# A helical minibinder against GreB

GreB is a bacterial transcription elongation factor that helps stalled RNA polymerase cleave backtracked RNA. The site considered here lies toward its C-terminus, where strands, loops and short helices present hydrophobic side chains alongside acidic and polar ones.

Target sequence: MSTNIITTEGHAALKKELDHLWRVYRPEITQKVTWAASLGDRSENADYQYNKKLLREIDRRVRYLRKRLEDVKVVDYSPQQEGKVFFGAWVDIENDDGEQLRFRIVGYDEIHGRNDYISIDSPMARALLKKEEGDEVVVHTPTGEATWYVNRISYLGSDAQ

Starting binder: MSPLARKIYNLAEEADRTEGPKEKLRVLRRTAMFIRMYVALNGPENAPDIMKVWDRVMAQIRELEAQ

All structures and changes in binding described here come from computation, and none has been measured.

The binder has 67 residues in three helices, so every residue numbered above 67 belongs to the target. Helix 2 supplies most of the starting interface. It runs from target E99, past the hydrophobic group of L101, F103, I118, M124 and W148, to the loop carrying T141, P142 and T143. Helix 3 also meets that loop, and the binder's N-terminus lies by target N115. Each mutant is compared with the parent, meaning the best design up to that point.

## The end of helix 2 and the turn beyond it

The L41D mutant is predicted to underperform the parent by a wide margin. In the parent, L41 rests against target L101, F103, I118 and M124, whereas the aspartate mutant cannot be placed reliably on the target. A likely reason is that burying a carboxylate among nonpolar groups strips away its water and offers no partner in return.

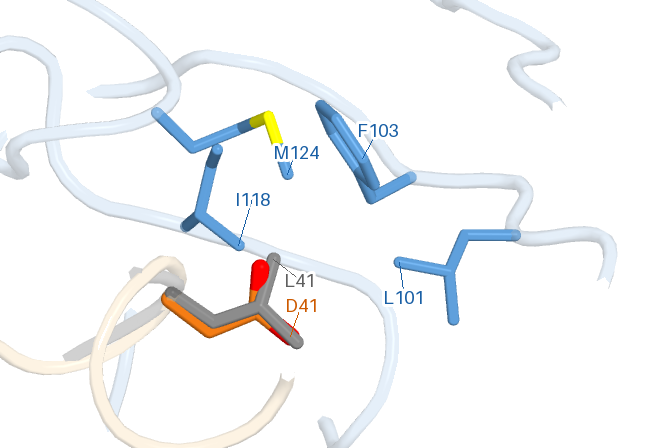
L41D overlaid on the parent's pose near L101, F103, I118 and M124, with the old side chain in gray, the new one in orange and target residues in blue. Dashes in these pictures mark polar contacts in a single prediction; only those that persist from model to model count as bonds in the text.

With A40I, the parent is expected to remain much the better binder. A40 lies against target M124, and their backbones share a hydrogen bond. With isoleucine, no dependable binding arrangement emerges. Backbone hydrogen bonds require a close approach, which a bulky, β-branched side chain may prevent.

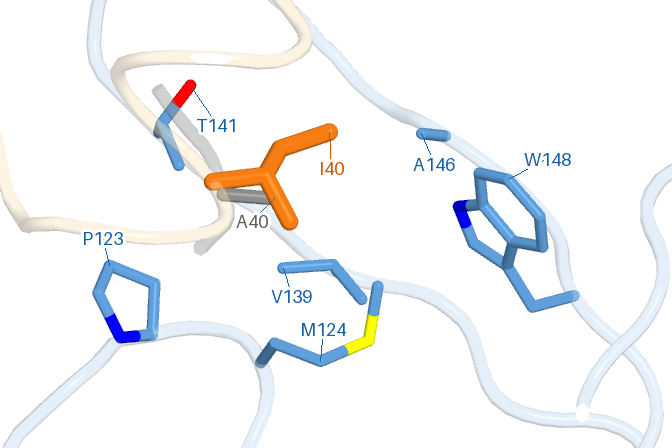
A40I beside target P123, M124, V139, T141, A146 and W148.

For G43K, the prediction is sharply reduced binding. G43, in the loop after helix 2, only grazes target P123, yet the lysine mutant has no convincing bound model. So slight a contact does not explain the loss. Glycine can adopt backbone angles that other residues find costly, and this turn may depend on them.

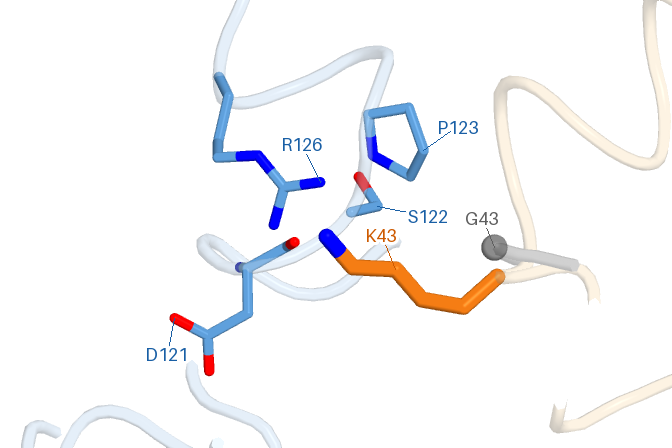
G43K overlaid on the parent's pose near target D121, S122, P123 and R126.

## The N-terminus

Computed binding strength for S2A is higher than for the parent. Serine and alanine both just brush target N115 at the start of helix 1, so the contacts offer no explanation for the gain. S2A is carried forward in the new parent.

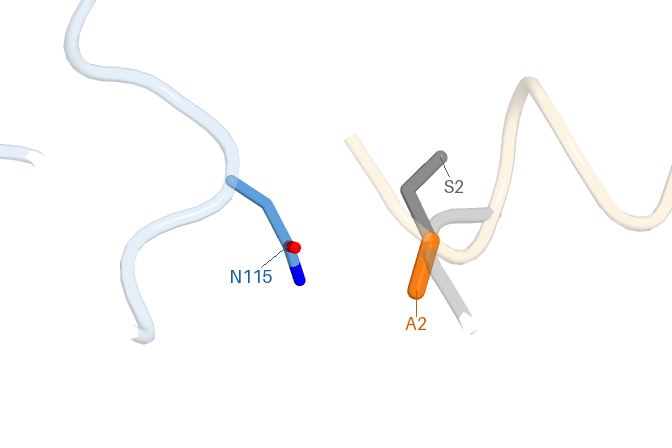
S2A next to target N115.

## Helix 2 and the neighbouring loop

V39L produces much weaker predicted binding. V39 fits against target T141 and T143, while leucine only skims these threonines and P123. Binder M51, on helix 3, also loses its contact with T143. The longer side chain appears to disturb the way both helices meet the target loop.

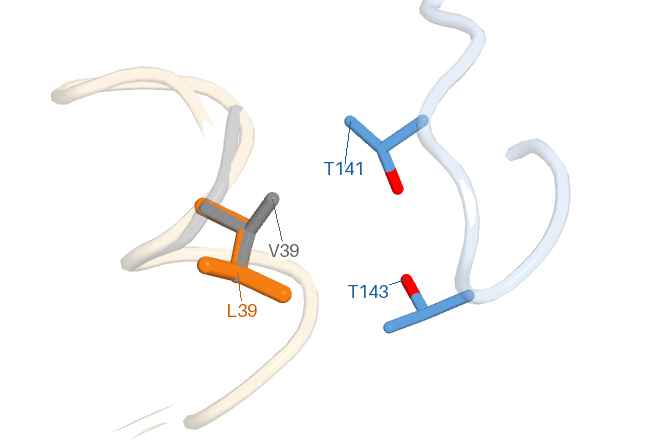
V39L facing target T141 and T143.

Under A40L, modelled binding is severely impaired. Leucine keeps alanine's contact and backbone hydrogen bond with target M124, and reaches further to V139 and A146. Back along the helix, however, binder M33, F34 and M37 all lose contact with target E99. Together with A40I, this suggests that there is little spare room at position 40, and that local gains can come at the expense of the rest of the helix.

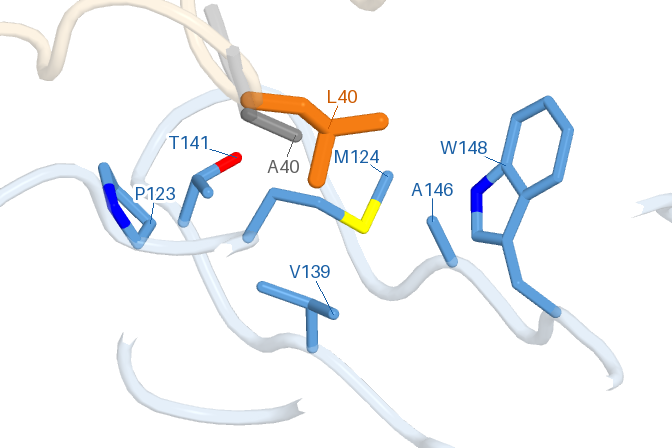
A40L among target P123, M124, V139, T141, A146 and W148.

The V39I mutant is predicted to fall short of the parent. Isoleucine lies against target T141 and T143 just as valine does, so the contacts do not reveal the cause. It costs less than leucine, perhaps because it retains valine's β-branched shape, though even one added carbon seems unwelcome.

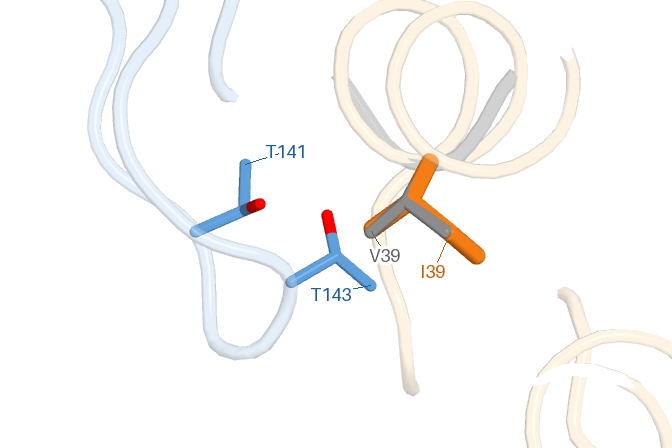
V39I against target T141 and T143.

If M33I, A40G and L41K are made together, the parent is expected to be by far the stronger binder. The original residues contact target E99, M124 and the hydrophobic patch around F103, respectively, and the triple mutant finds no trustworthy placement. A charge at position 41 is a reasonable suspect given L41D, but the three effects cannot be separated.

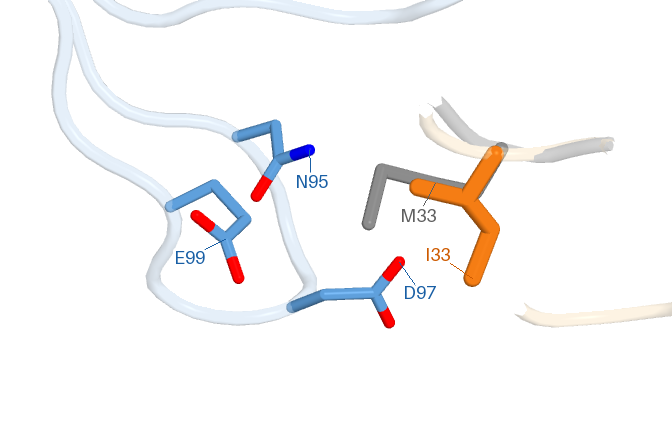
M33I, from the triple mutant, overlaid on the parent's pose near target N95, D97 and E99.

For R36G, the calculation indicates a large drop in binding. R36 leans on target T143, and with glycine the position of the binder becomes uncertain. Glycine removes the side chain that makes this contact and also tends to destabilize a helix. Either effect could be responsible.

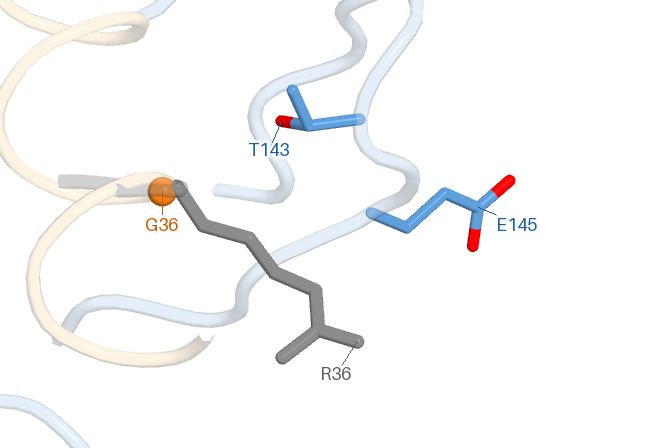
R36G overlaid on the parent's pose beside target T143 and E145.

Predicted binding strength for V39P is far below the parent's. Valine's contacts with target T141 and T143 give way to a faint touch on P123, and the binder shifts. Binder F34 now reaches target L101, but M37 and L41 lose it, and M37 also leaves E99. Proline lacks the amide hydrogen needed for helical hydrogen bonding, so it plausibly distorts the end of helix 2.

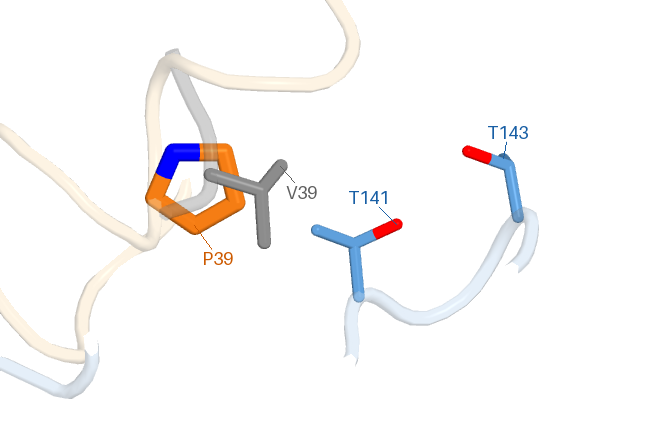
V39P with target T141 and T143.

P44K yields much weaker computed binding. P44 sits in the loop after helix 2, against target P142, and the lysine mutant has no well-defined bound position. Proline offers both a compact nonpolar surface and a restrained backbone, and a flexible, charged residue probably replaces neither.

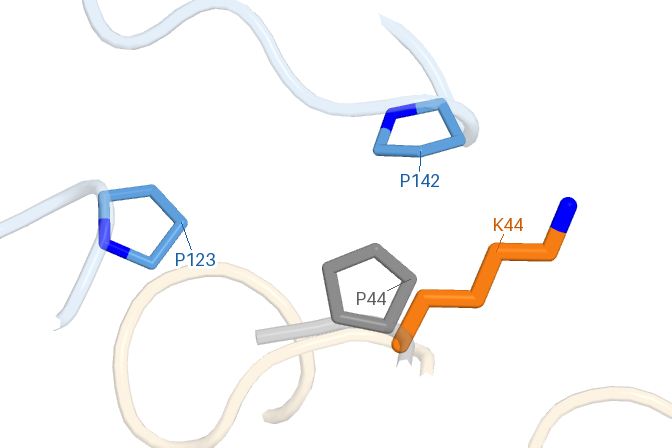
P44K near target P123 and P142.

With I35L, binding is predicted to be heavily impaired. I35 makes only marginal contact with target T143, and leucine has no persistent contact with the target. That difference hardly accounts for so large a loss. The two residues are isomers, so their shape may matter to packing within the binder.

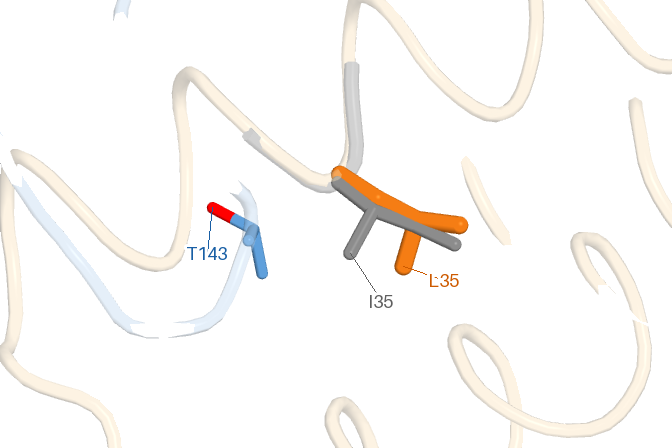
I35L near target T143.

The mutant combining M37I, N46Q and W54Y is predicted to perform far worse than the parent. M37 touches target E99, L101 and W148, of which isoleucine keeps only W148. Loop position 46 has no lasting target contact as either residue. On helix 3, Y54 retains tryptophan's contact with target T143 and adds a hydrogen bond to its backbone, while binder M33 gains a contact with target D97. New contacts evidently do not guarantee a better design, and the loss cannot be assigned to any one mutation.

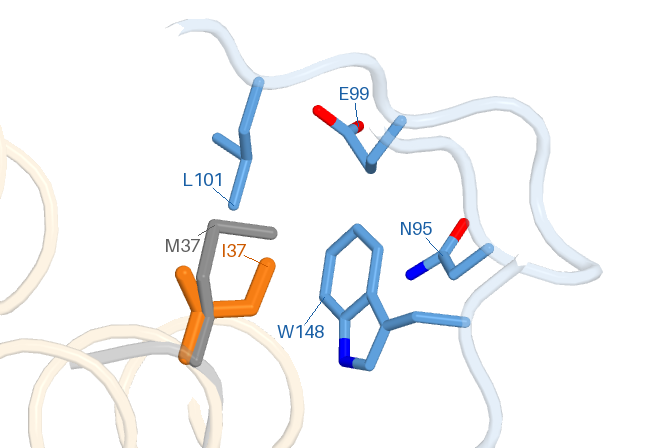
M37I, from the triple mutant, with target N95, E99, L101 and W148.

## The acidic edge and the threonine loop

With M33K, the parent is expected to be outperformed. Methionine, on helix 2, simply lies against target E99, whereas lysine forms salt bridges with D97 and E99. Lysine keeps a long, flexible chain and ends in a positive charge, which probably suits this acidic edge better. M33K joins S2A in the parent.

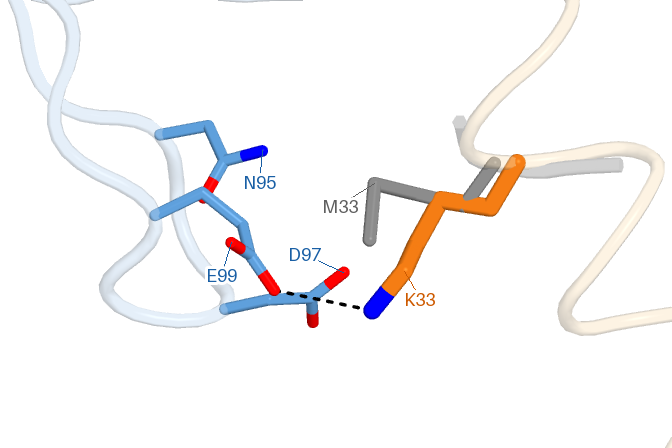
M33K facing target N95, D97 and E99.

For A2K, R36K and M37I together, the prediction is enhanced binding. A2, modelled in the current parent with a backbone hydrogen bond to target N115, becomes a lysine that only brushes that residue. K36 preserves arginine's contact with target T143 and adds a hydrogen bond to the backbone of E145. I37 keeps target E99 and W148 but gives up L101, and binder K33 loses its salt bridge to D97.

The new hydrogen bond could contribute, but no mutant isolates it. M37I has now appeared in both a losing and a winning combination, so its own effect is unresolved. All three mutations are carried forward.

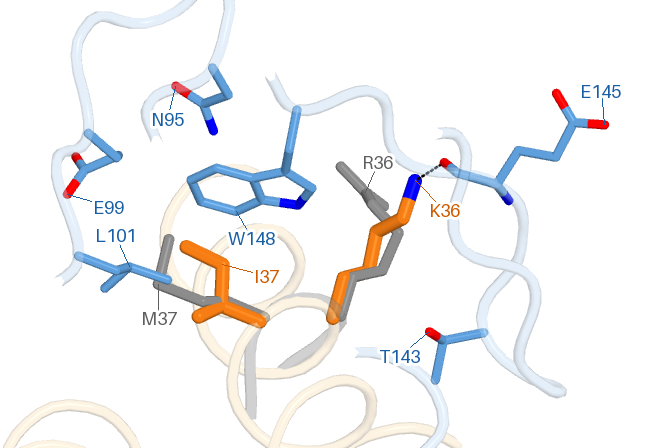
M37I and R36K with target N95, E99, L101, T143, E145 and W148.

Modelled binding strength for K33Y is lower than for the parent. Tyrosine hydrogen bonds to target N95 and D97 and rests against D97, but the salt bridge to E99 disappears, as does binder F34's contact with E99. Since lysine fares better than both methionine and tyrosine, positive charge seems to be the useful property here.

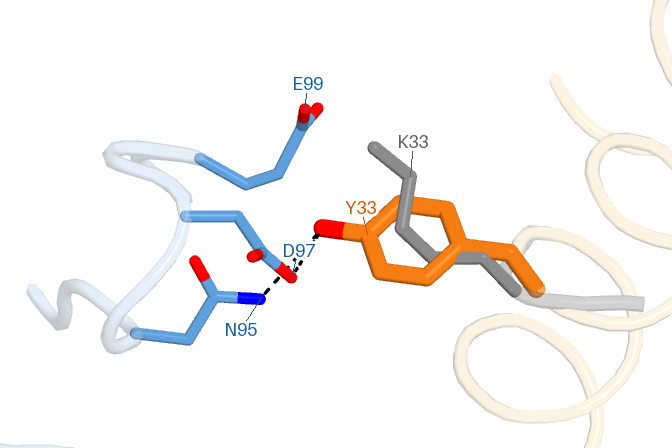
K33Y beside target N95, D97 and E99.

V39M gives weaker predicted binding. Methionine maintains valine's contacts with target T141 and T143, which leaves the decline unexplained. Leucine, isoleucine and methionine all fare worse than valine, consistent with a space suited to a compact side chain. Size alone does not set the penalty, since leucine costs more than the other two.

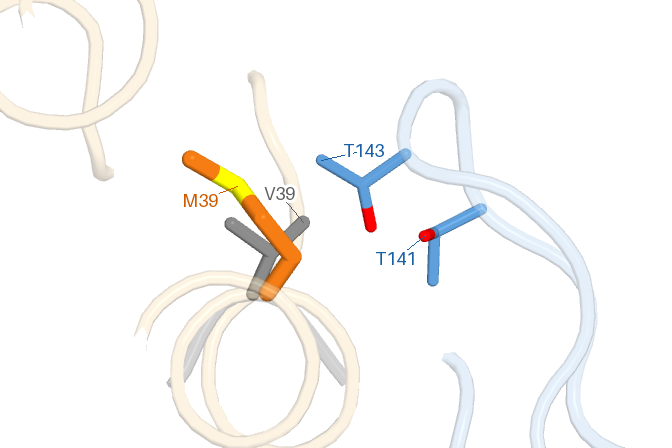
V39M against target T141 and T143.

Under F34H, predicted binding is essentially preserved. F34 lies against target E99, while histidine makes only glancing contact, and binder K33 switches its salt bridge from E99 to D97. This suggests that the phenylalanine contact is not critical and that the lysine can use either acidic partner. With no clear gain, the parent keeps F34.

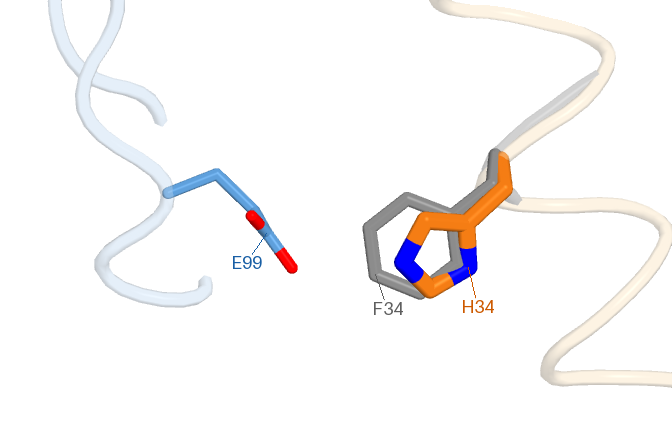
F34H next to target E99.

## The resulting design

The best design is the mutant that added A2K, R36K and M37I to a parent already carrying M33K. Relative to the start, it contains S2K, M33K, R36K and M37I. It is predicted to bind far better than the starting design, and its interface is modelled with confidence.

Final binder: MKPLARKIYNLAEEADRTEGPKEKLRVLRRTAKFIKIYVALNGPENAPDIMKVWDRVMAQIRELEAQ

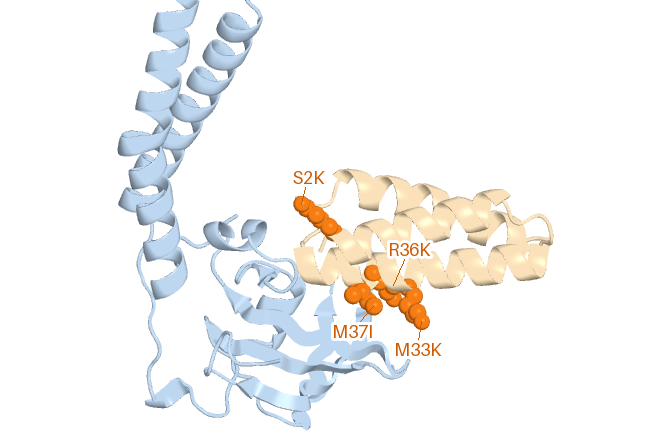
The whole final complex, with the target in pale blue, the binder in pale orange and the side chains that differ from the start as orange spheres.

## What the GreB site asks of a binder

The predictions favor a closely fitted hydrophobic end to helix 2. Binder position 41 calls for a nonpolar side chain such as leucine against target L101, F103, I118 and M124. Position 40 does best with alanine, whose backbone hydrogen bonds to M124, and position 39 with valine against T141 and T143. The models also favor keeping I35, G43 and P44, although I35 and G43 have little direct contact with the target.

Around this core, they favor lysine at position 33, facing target D97 and E99, and a long side chain, lysine or arginine, at position 36 against T143. Position 37 meets W148 with either methionine or isoleucine, and position 34 accepts phenylalanine or histidine. Binder M51 and W54 complete the contact with T143, and M1 and P3 meet N115, though none of these four is tested alone.

The changes to avoid, according to these predictions, are charge at position 41, extra bulk at 39 or 40, proline at 39, glycine at 36, leucine at 35, and lysine in the turn at 43 or 44. The clearest predicted benefit that can be traced to a contact comes from placing a positive charge at the target's acidic edge while leaving the hydrophobic core intact.